A protein surface that sets carboxylates beside hydrocarbon poses a double problem: its partner must replace the water around the charges while covering the nonpolar groups next door. The DUF1871 domain-containing protein of Paenibacillus sambharensis presented such a site to an antibody Fv, with an acidic stretch facing the heavy chain and a patch of leucine and methionine facing the light chain.

The target sequence was: MQEHHVNYKRKVIQWRYIVQREIITQIINDWDPIGLLDSGAPIDEYDLEIEEILLNMNTGTDDIELANIIYKSFKDKMGLSLNKLACLKYAMEISGAIQLSQ

The starting Fv was: VH: EVQLVESGGGLVQPGGSLRLSCAASGFTISDYDIHWVRQAPGKGLEWVAATSARGRTTTYADSVKGRFTISADTSKNTAYLQMNSLRAEDTAVYYCARRGSGGYRYFEYWGQGTLVTVSS VL: DIQMTQSPSSLSASVGDRVTITCRASQSIGKLLAWYQQKPGKAPKLLIYSADTLQSGVPSRFSGSRSGTDFTLTISSLQPEDFATYYCQQNLYGYTFGQGTKVEIK

All structures and outcomes came from computation, with nothing measured at the bench. Numbering ran sequentially along each chain, following no antibody scheme. Each mutant was built on the best design so far, called the parent sequence.

The first mutant combined heavy-chain Y32→L and R105→Y. The tyrosine had no steady target contact, while the arginine lay against target E45 in a salt bridge. Judged against the parent sequence, the predicted hold was looser. No reliable complex emerged, but a neutral phenol cannot replace an ion pair, which may explain the loss.

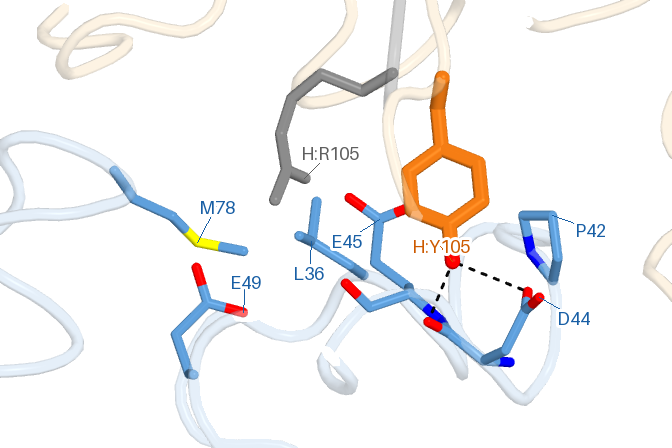
Heavy-chain R105→Y near target P42, D44 and E45, with the old side chain gray, the new one orange and target residues blue. Each close-up shows one of several predicted models, with close polar atoms joined by dashes; the discussion ignores those that don't recur across predictions.

Light-chain G30→I, K31→I and L32→F altered CDR-L1. The glycine grazed target M78 through L80, and the leucine touched M78. The lysine rested on target M78 and G79 and hydrogen-bonded to the backbones of D76 and M78. The modelled grip loosened. The new contacts were uncertain; added bulk may have crowded this close backbone approach.

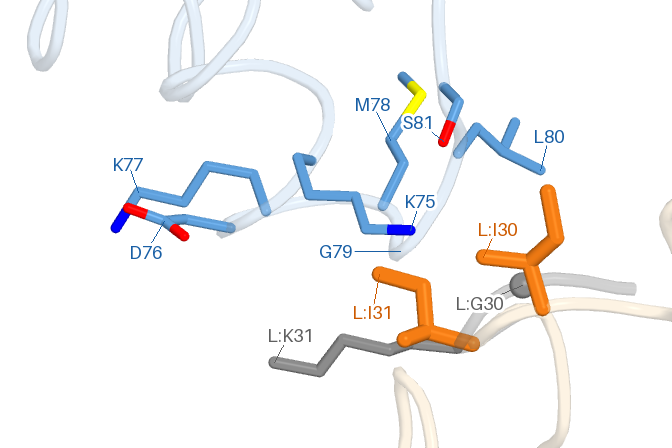
Light-chain K31→I and G30→I beside target D76, M78 and G79.

Heavy-chain S52→G and G103→N replaced a serine touching target G40 and a glycine skimming target D44 and E45. This mutant was predicted to bind less tightly than the parent sequence. Its placement was unclear, leaving lost packing and reduced loop freedom as possible causes.

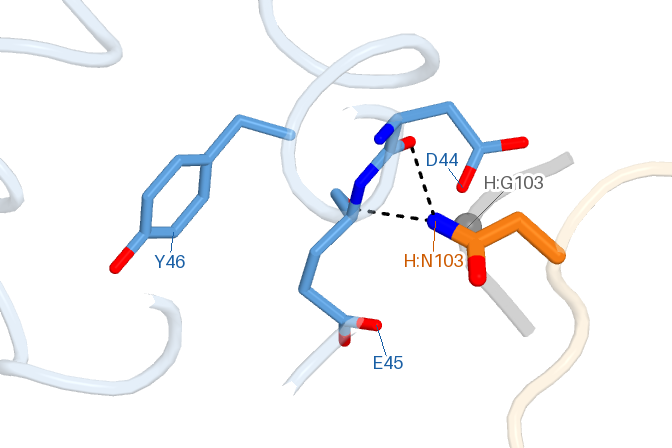
Heavy-chain G103→N with target D44, E45 and Y46.

Heavy-chain D33→H and G55→Q came with light-chain Y93→R. The aspartate only brushed target G40 and P42, and the other two made no lasting contact. Predicted affinity increased greatly, and this mutant became the parent sequence. Heavy-chain H33 now lay against target P42 and D44, hydrogen-bonding to the latter. Heavy-chain Q55 also bonded to D44, while resting on target I43 and bonding to its backbone. Light-chain R93 reached the backbone of target I34 and leaned on L36. Removing a negative charge near an acidic loop and supplying hydrogen-bond donors plausibly helped, although no single swap could be credited.

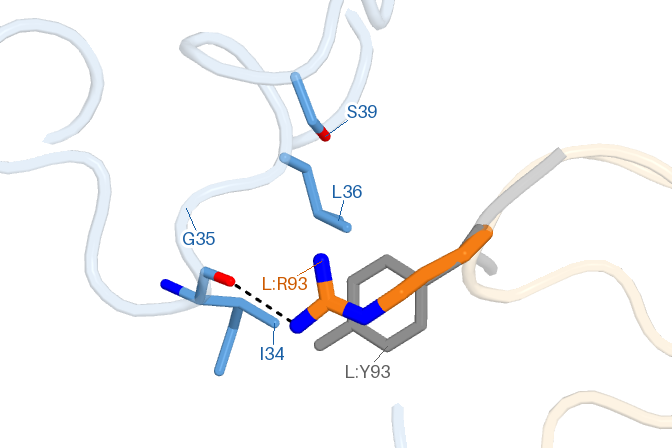
Light-chain Y93→R among target I34, G35, L36 and S39.

Light-chain G30→S and L92→I changed the glycine bordering target M78 through L80 and a leucine now seated on target L36 and L80. Against the new parent sequence, the computed hold was far looser. The geometry was unresolved, but either the added side chain or the shifted branch point could have disturbed the fit.

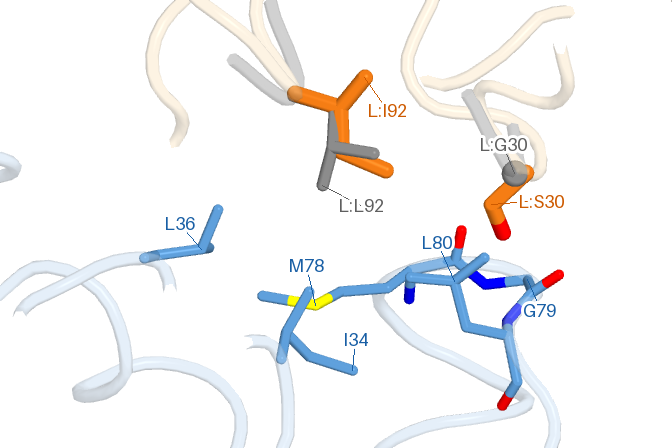
Light-chain L92→I and G30→S near target L36, M78 and L80.

Heavy-chain R99→F replaced an arginine salt-bridged to target D44 and E45, while light-chain I29→A shortened a residue scarcely touching target M78. The predicted grip slackened sharply. No dependable structure resulted, though removing a cation from beside the carboxylates seemed the likelier cause.

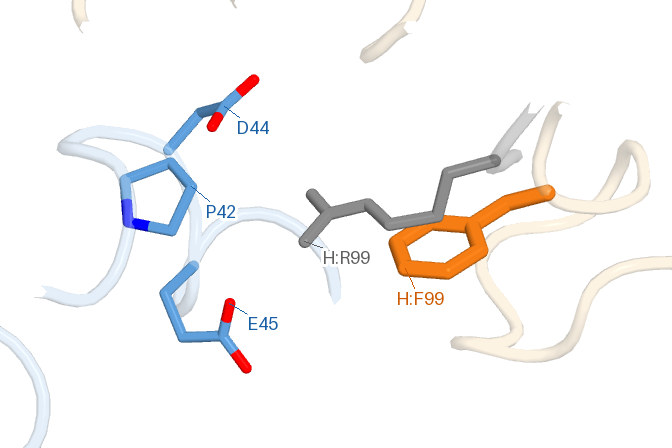
Heavy-chain R99→F with target P42, D44 and E45.

Heavy-chain G103→P and Y104→H were joined by light-chain K31→T. The glycine shared a backbone hydrogen bond with target D44, the tyrosine covered target L48, and the lysine ran along target D76 through G79. The mutant was expected to bind far less tightly. It could not be placed with confidence. Proline restricts the backbone and lacks an amide hydrogen, but either shortened side chain might also have mattered.

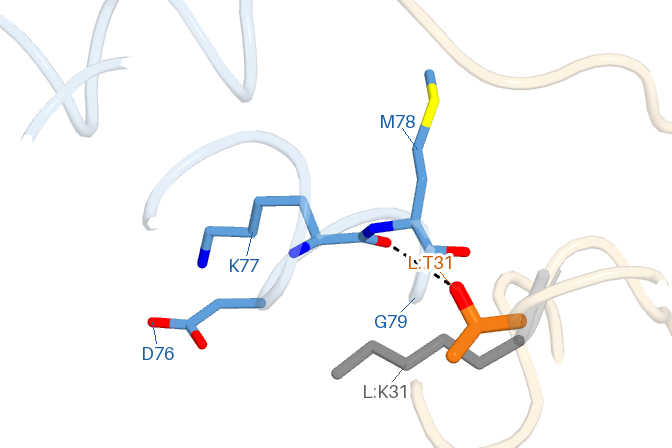
Light-chain K31→T alongside target D76, K77, M78 and G79.

Heavy-chain G102→Y and light-chain S28→D changed peripheral residues, the first just reaching target D44 and D47, the second target L80. Computed affinity was roughly maintained, and the parent sequence was kept. The tyrosine merely grazed target L48, and the aspartate L80. Heavy-chain R99 lost its salt bridge to target D44, suggesting that this link was dispensable here.

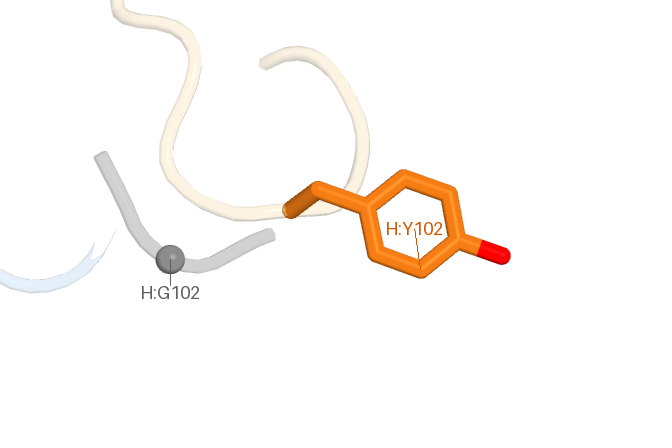
Heavy-chain G102→Y, with no target residue near enough to draw.

Heavy-chain H33→F and Q55→R replaced two side chains that hydrogen-bonded to target D44. Relative to the parent sequence, the modelled hold was much looser. No trustworthy arrangement was found. Phenylalanine cannot reproduce histidine's hydrogen bond, and arginine, despite its complementary charge, may have been too long.

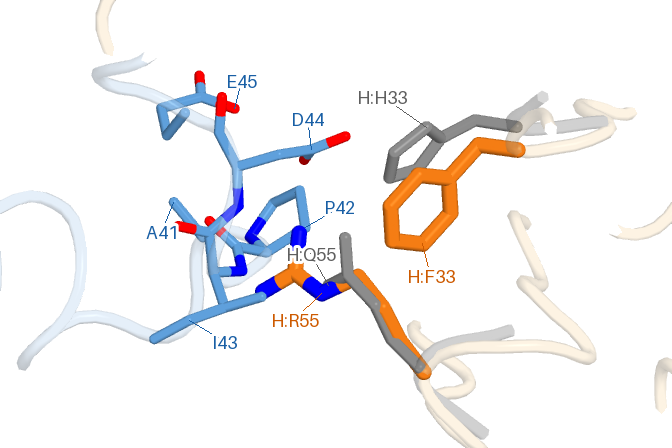
Heavy-chain Q55→R and H33→F around target P42, I43 and D44.

Heavy-chain Q55→R and G103→W accompanied light-chain L92→P. The glutamine had engaged target I43 and D44, the glycine the D44 backbone, and the leucine target L36 and L80. The computed grip was greatly loosened. The binding mode was uncertain, and with both polar and nonpolar contacts altered, the cause could not be isolated.

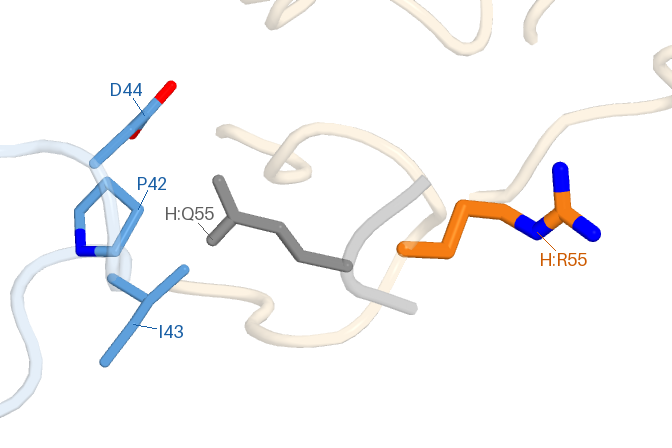
Heavy-chain Q55→R near target P42, I43 and D44.

Heavy-chain Q55→F put a ring in place of the amide bonded to target I43 and D44, and light-chain L92→V shortened the residue covering target L36 and L80. This mutant was predicted to bind much less tightly. Its contacts remained undefined, but lost hydrogen bonding and reduced hydrophobic reach were both plausible costs.

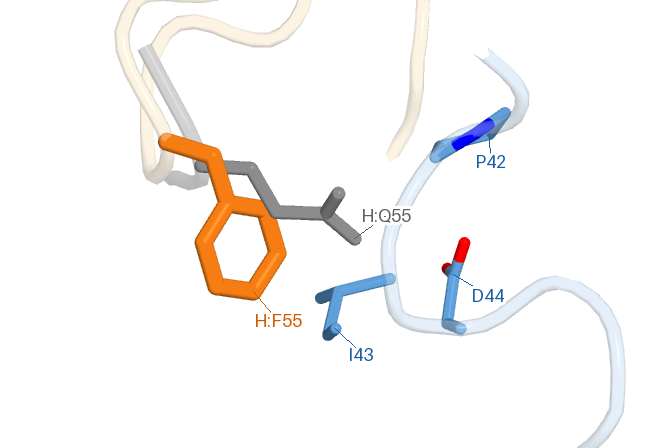
Heavy-chain Q55→F beside target P42, I43 and D44.

Heavy-chain Q55→M, Y104→E and R105→N replaced the respective partners of target I43 and D44, of L48, and of E45. Modelled affinity decreased steeply. No convincing complex formed in the prediction. Adding an acid while removing a base probably suited this acidic surface poorly, and methionine offered no side-chain donor.

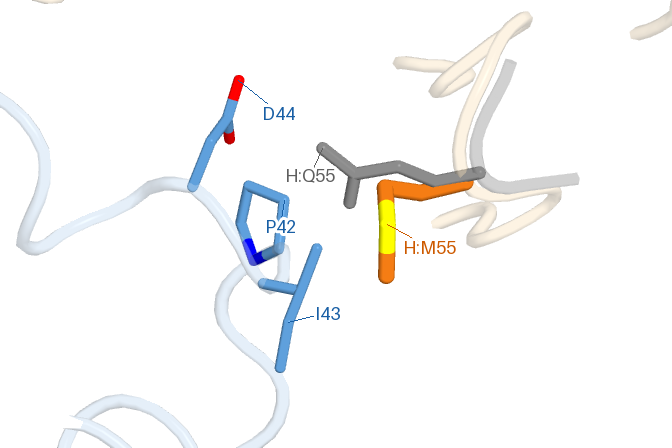
Heavy-chain Q55→M with target P42, I43 and D44.

Heavy-chain R99→W and light-chain I29→D exchanged the arginine paired with target D44 and E45 and the isoleucine at the edge of target M78. The predicted hold was far looser than that of the parent sequence. Tryptophan settled on target P42 without the salt bridges, and the aspartate skimmed target M78 and L80. Heavy-chain H33 also lost its bond to target D44, and heavy-chain Q55 let go of target I43. The indole apparently both forfeited charge pairing and unsettled its neighbours, though the new aspartate may have contributed.

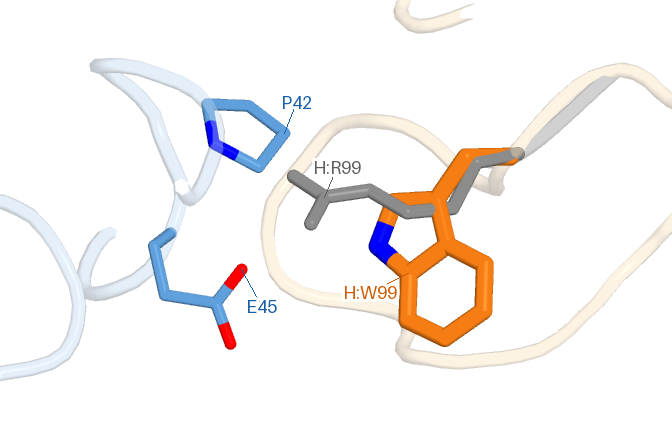
Heavy-chain R99→W near target P42 and E45.

Heavy-chain G102→K and light-chain L92→D altered the glycine fringing target D44 and D47 and the leucine on target L36 and L80. The modelled grip weakened severely. Although no reliable geometry was available, a carboxylate facing leucines would probably shed its water without compensation.

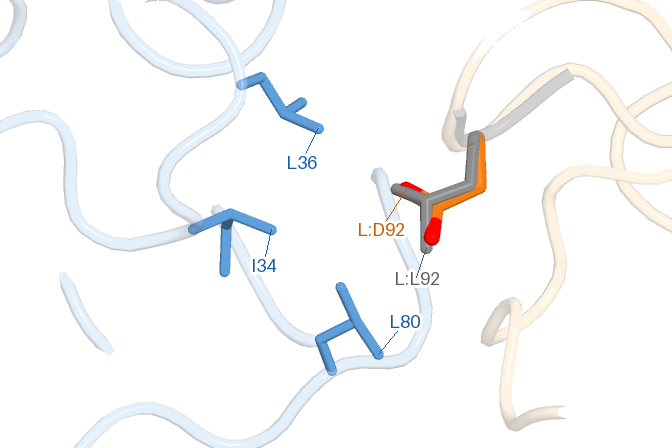
Light-chain L92→D among target I34, L36 and L80.

Heavy-chain Y104→K came with light-chain L92→I and R93→H. The tyrosine had covered target L48, the leucine target L36 and L80, and the arginine had engaged target I34 and L36. The mutant was computed to bind far less tightly. Isoleucine still met target L80 and traded L36 for I34, but neither lysine nor histidine kept a steady contact. Heavy-chain R99 gained contact with target P42, yet it and heavy-chain H33 and Q55 all lost their polar links to target D44. The disturbance seemed to have spread across the interface.

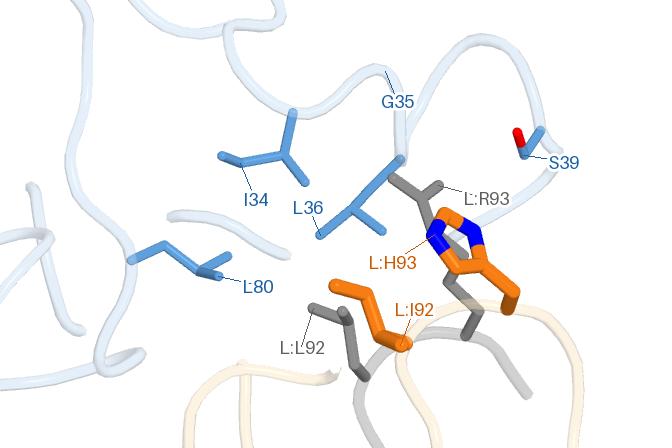
Light-chain L92→I and R93→H with target I34, L36 and L80.

Heavy-chain Q55→K, at the contact with target I43 and D44, was combined with light-chain L32→Y and L92→Q, whose leucines lay on target M78 and on L36 and L80. Predicted affinity fell a long way. The new contacts could not be established; polar groups may have been unwelcome on the nonpolar patch, and lysine may have imitated an amide poorly.

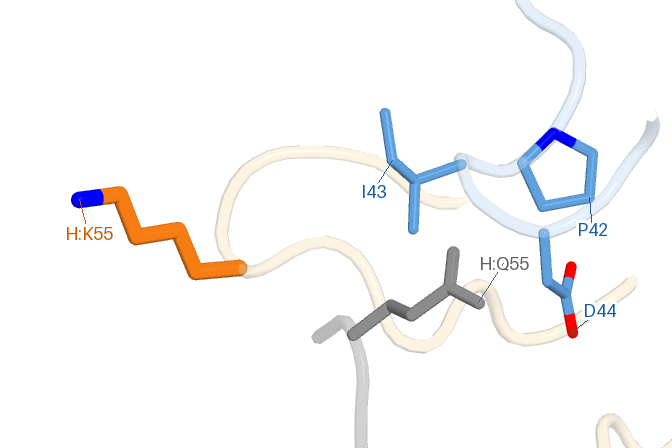
Heavy-chain Q55→K beside target P42, I43 and D44.

Heavy-chain Q55→N shortened the amide reaching target I43 and D44, while light-chain G30→S and K31→H changed the residues alongside target D76 through L80. Compared with the parent sequence, the expected hold was much looser. The orientation was doubtful, but asparagine and histidine may have been too short to preserve the hydrogen bonds.

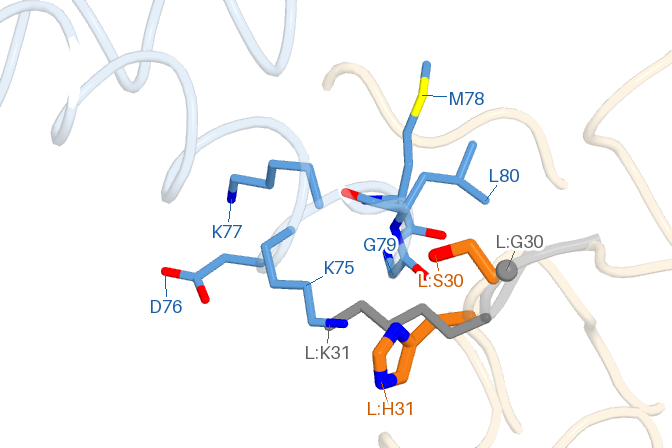
Light-chain K31→H and G30→S near target D76, M78 and G79.

Heavy-chain G102→R and Y106→H replaced the glycine that brushed target D44 and D47 and a tyrosine with no persistent contact. The predicted grip tightened, and both swaps were kept. Heavy-chain R102 formed a backbone-to-backbone hydrogen bond with target L48, while the histidine found no steady partner. A shift in the loop, perhaps aided by positive charge near the acidic stretch, could explain the gain, but no new salt bridge appeared and neither swap was tested alone.

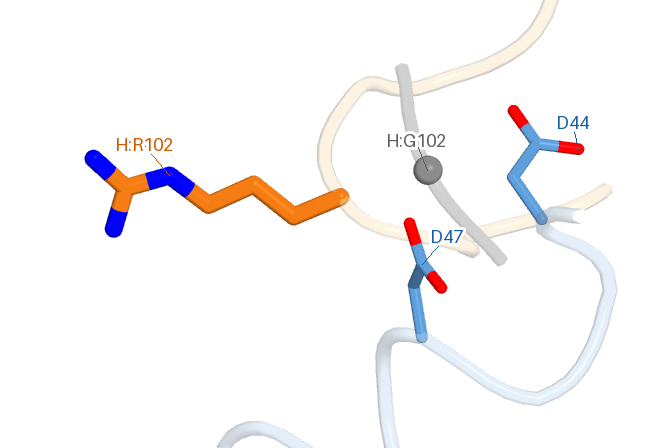
Heavy-chain G102→R with target D44 and D47.

This mutant was the best overall, with predicted binding far stronger than at the start. It carried heavy-chain D33→H, G55→Q, G102→R and Y106→H, together with light-chain Y93→R, and its interface was modelled with confidence.

Its sequence was: VH: EVQLVESGGGLVQPGGSLRLSCAASGFTISDYHIHWVRQAPGKGLEWVAATSARQRTTTYADSVKGRFTISADTSKNTAYLQMNSLRAEDTAVYYCARRGSRGYRHFEYWGQGTLVTVSS VL: DIQMTQSPSSLSASVGDRVTITCRASQSIGKLLAWYQQKPGKAPKLLIYSADTLQSGVPSRFSGSRSGTDFTLTISSLQPEDFATYYCQQNLRGYTFGQGTKVEIK

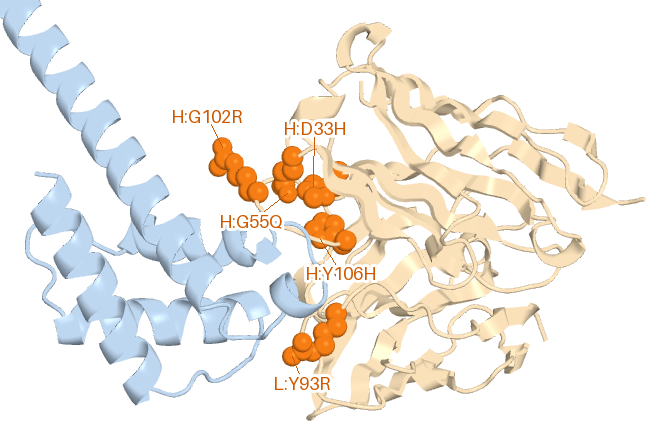
The whole final complex, with the target pale blue, the binder pale orange and side chains that differ from the start as orange spheres.

The predictions favored hydrogen-bonding and cationic side chains around target D44 and E45: histidine and glutamine at heavy-chain 33 and 55, and arginines at heavy-chain 99 and 105. Target L48 was met by the ring of heavy-chain Y104 and the backbone of heavy-chain R102, with a flexible glycine between them. On the nonpolar patch, they favored light-chain L32 and L92 against target M78, L36 and L80, flanked by the long donors of light-chain K31 and R93, which reached exposed target backbone.

Because swaps always came in groups, these preferences remained inferences. The predictions disfavored mutants that traded the salt-bridging arginines for neutral residues, replaced heavy-chain Q55, G103 or Y104, shortened the light-chain donors, or changed the shape or polarity of light-chain L92. The site appeared to want positive charge and donors of suitable reach at its acids, and closely fitted hydrocarbon beside them.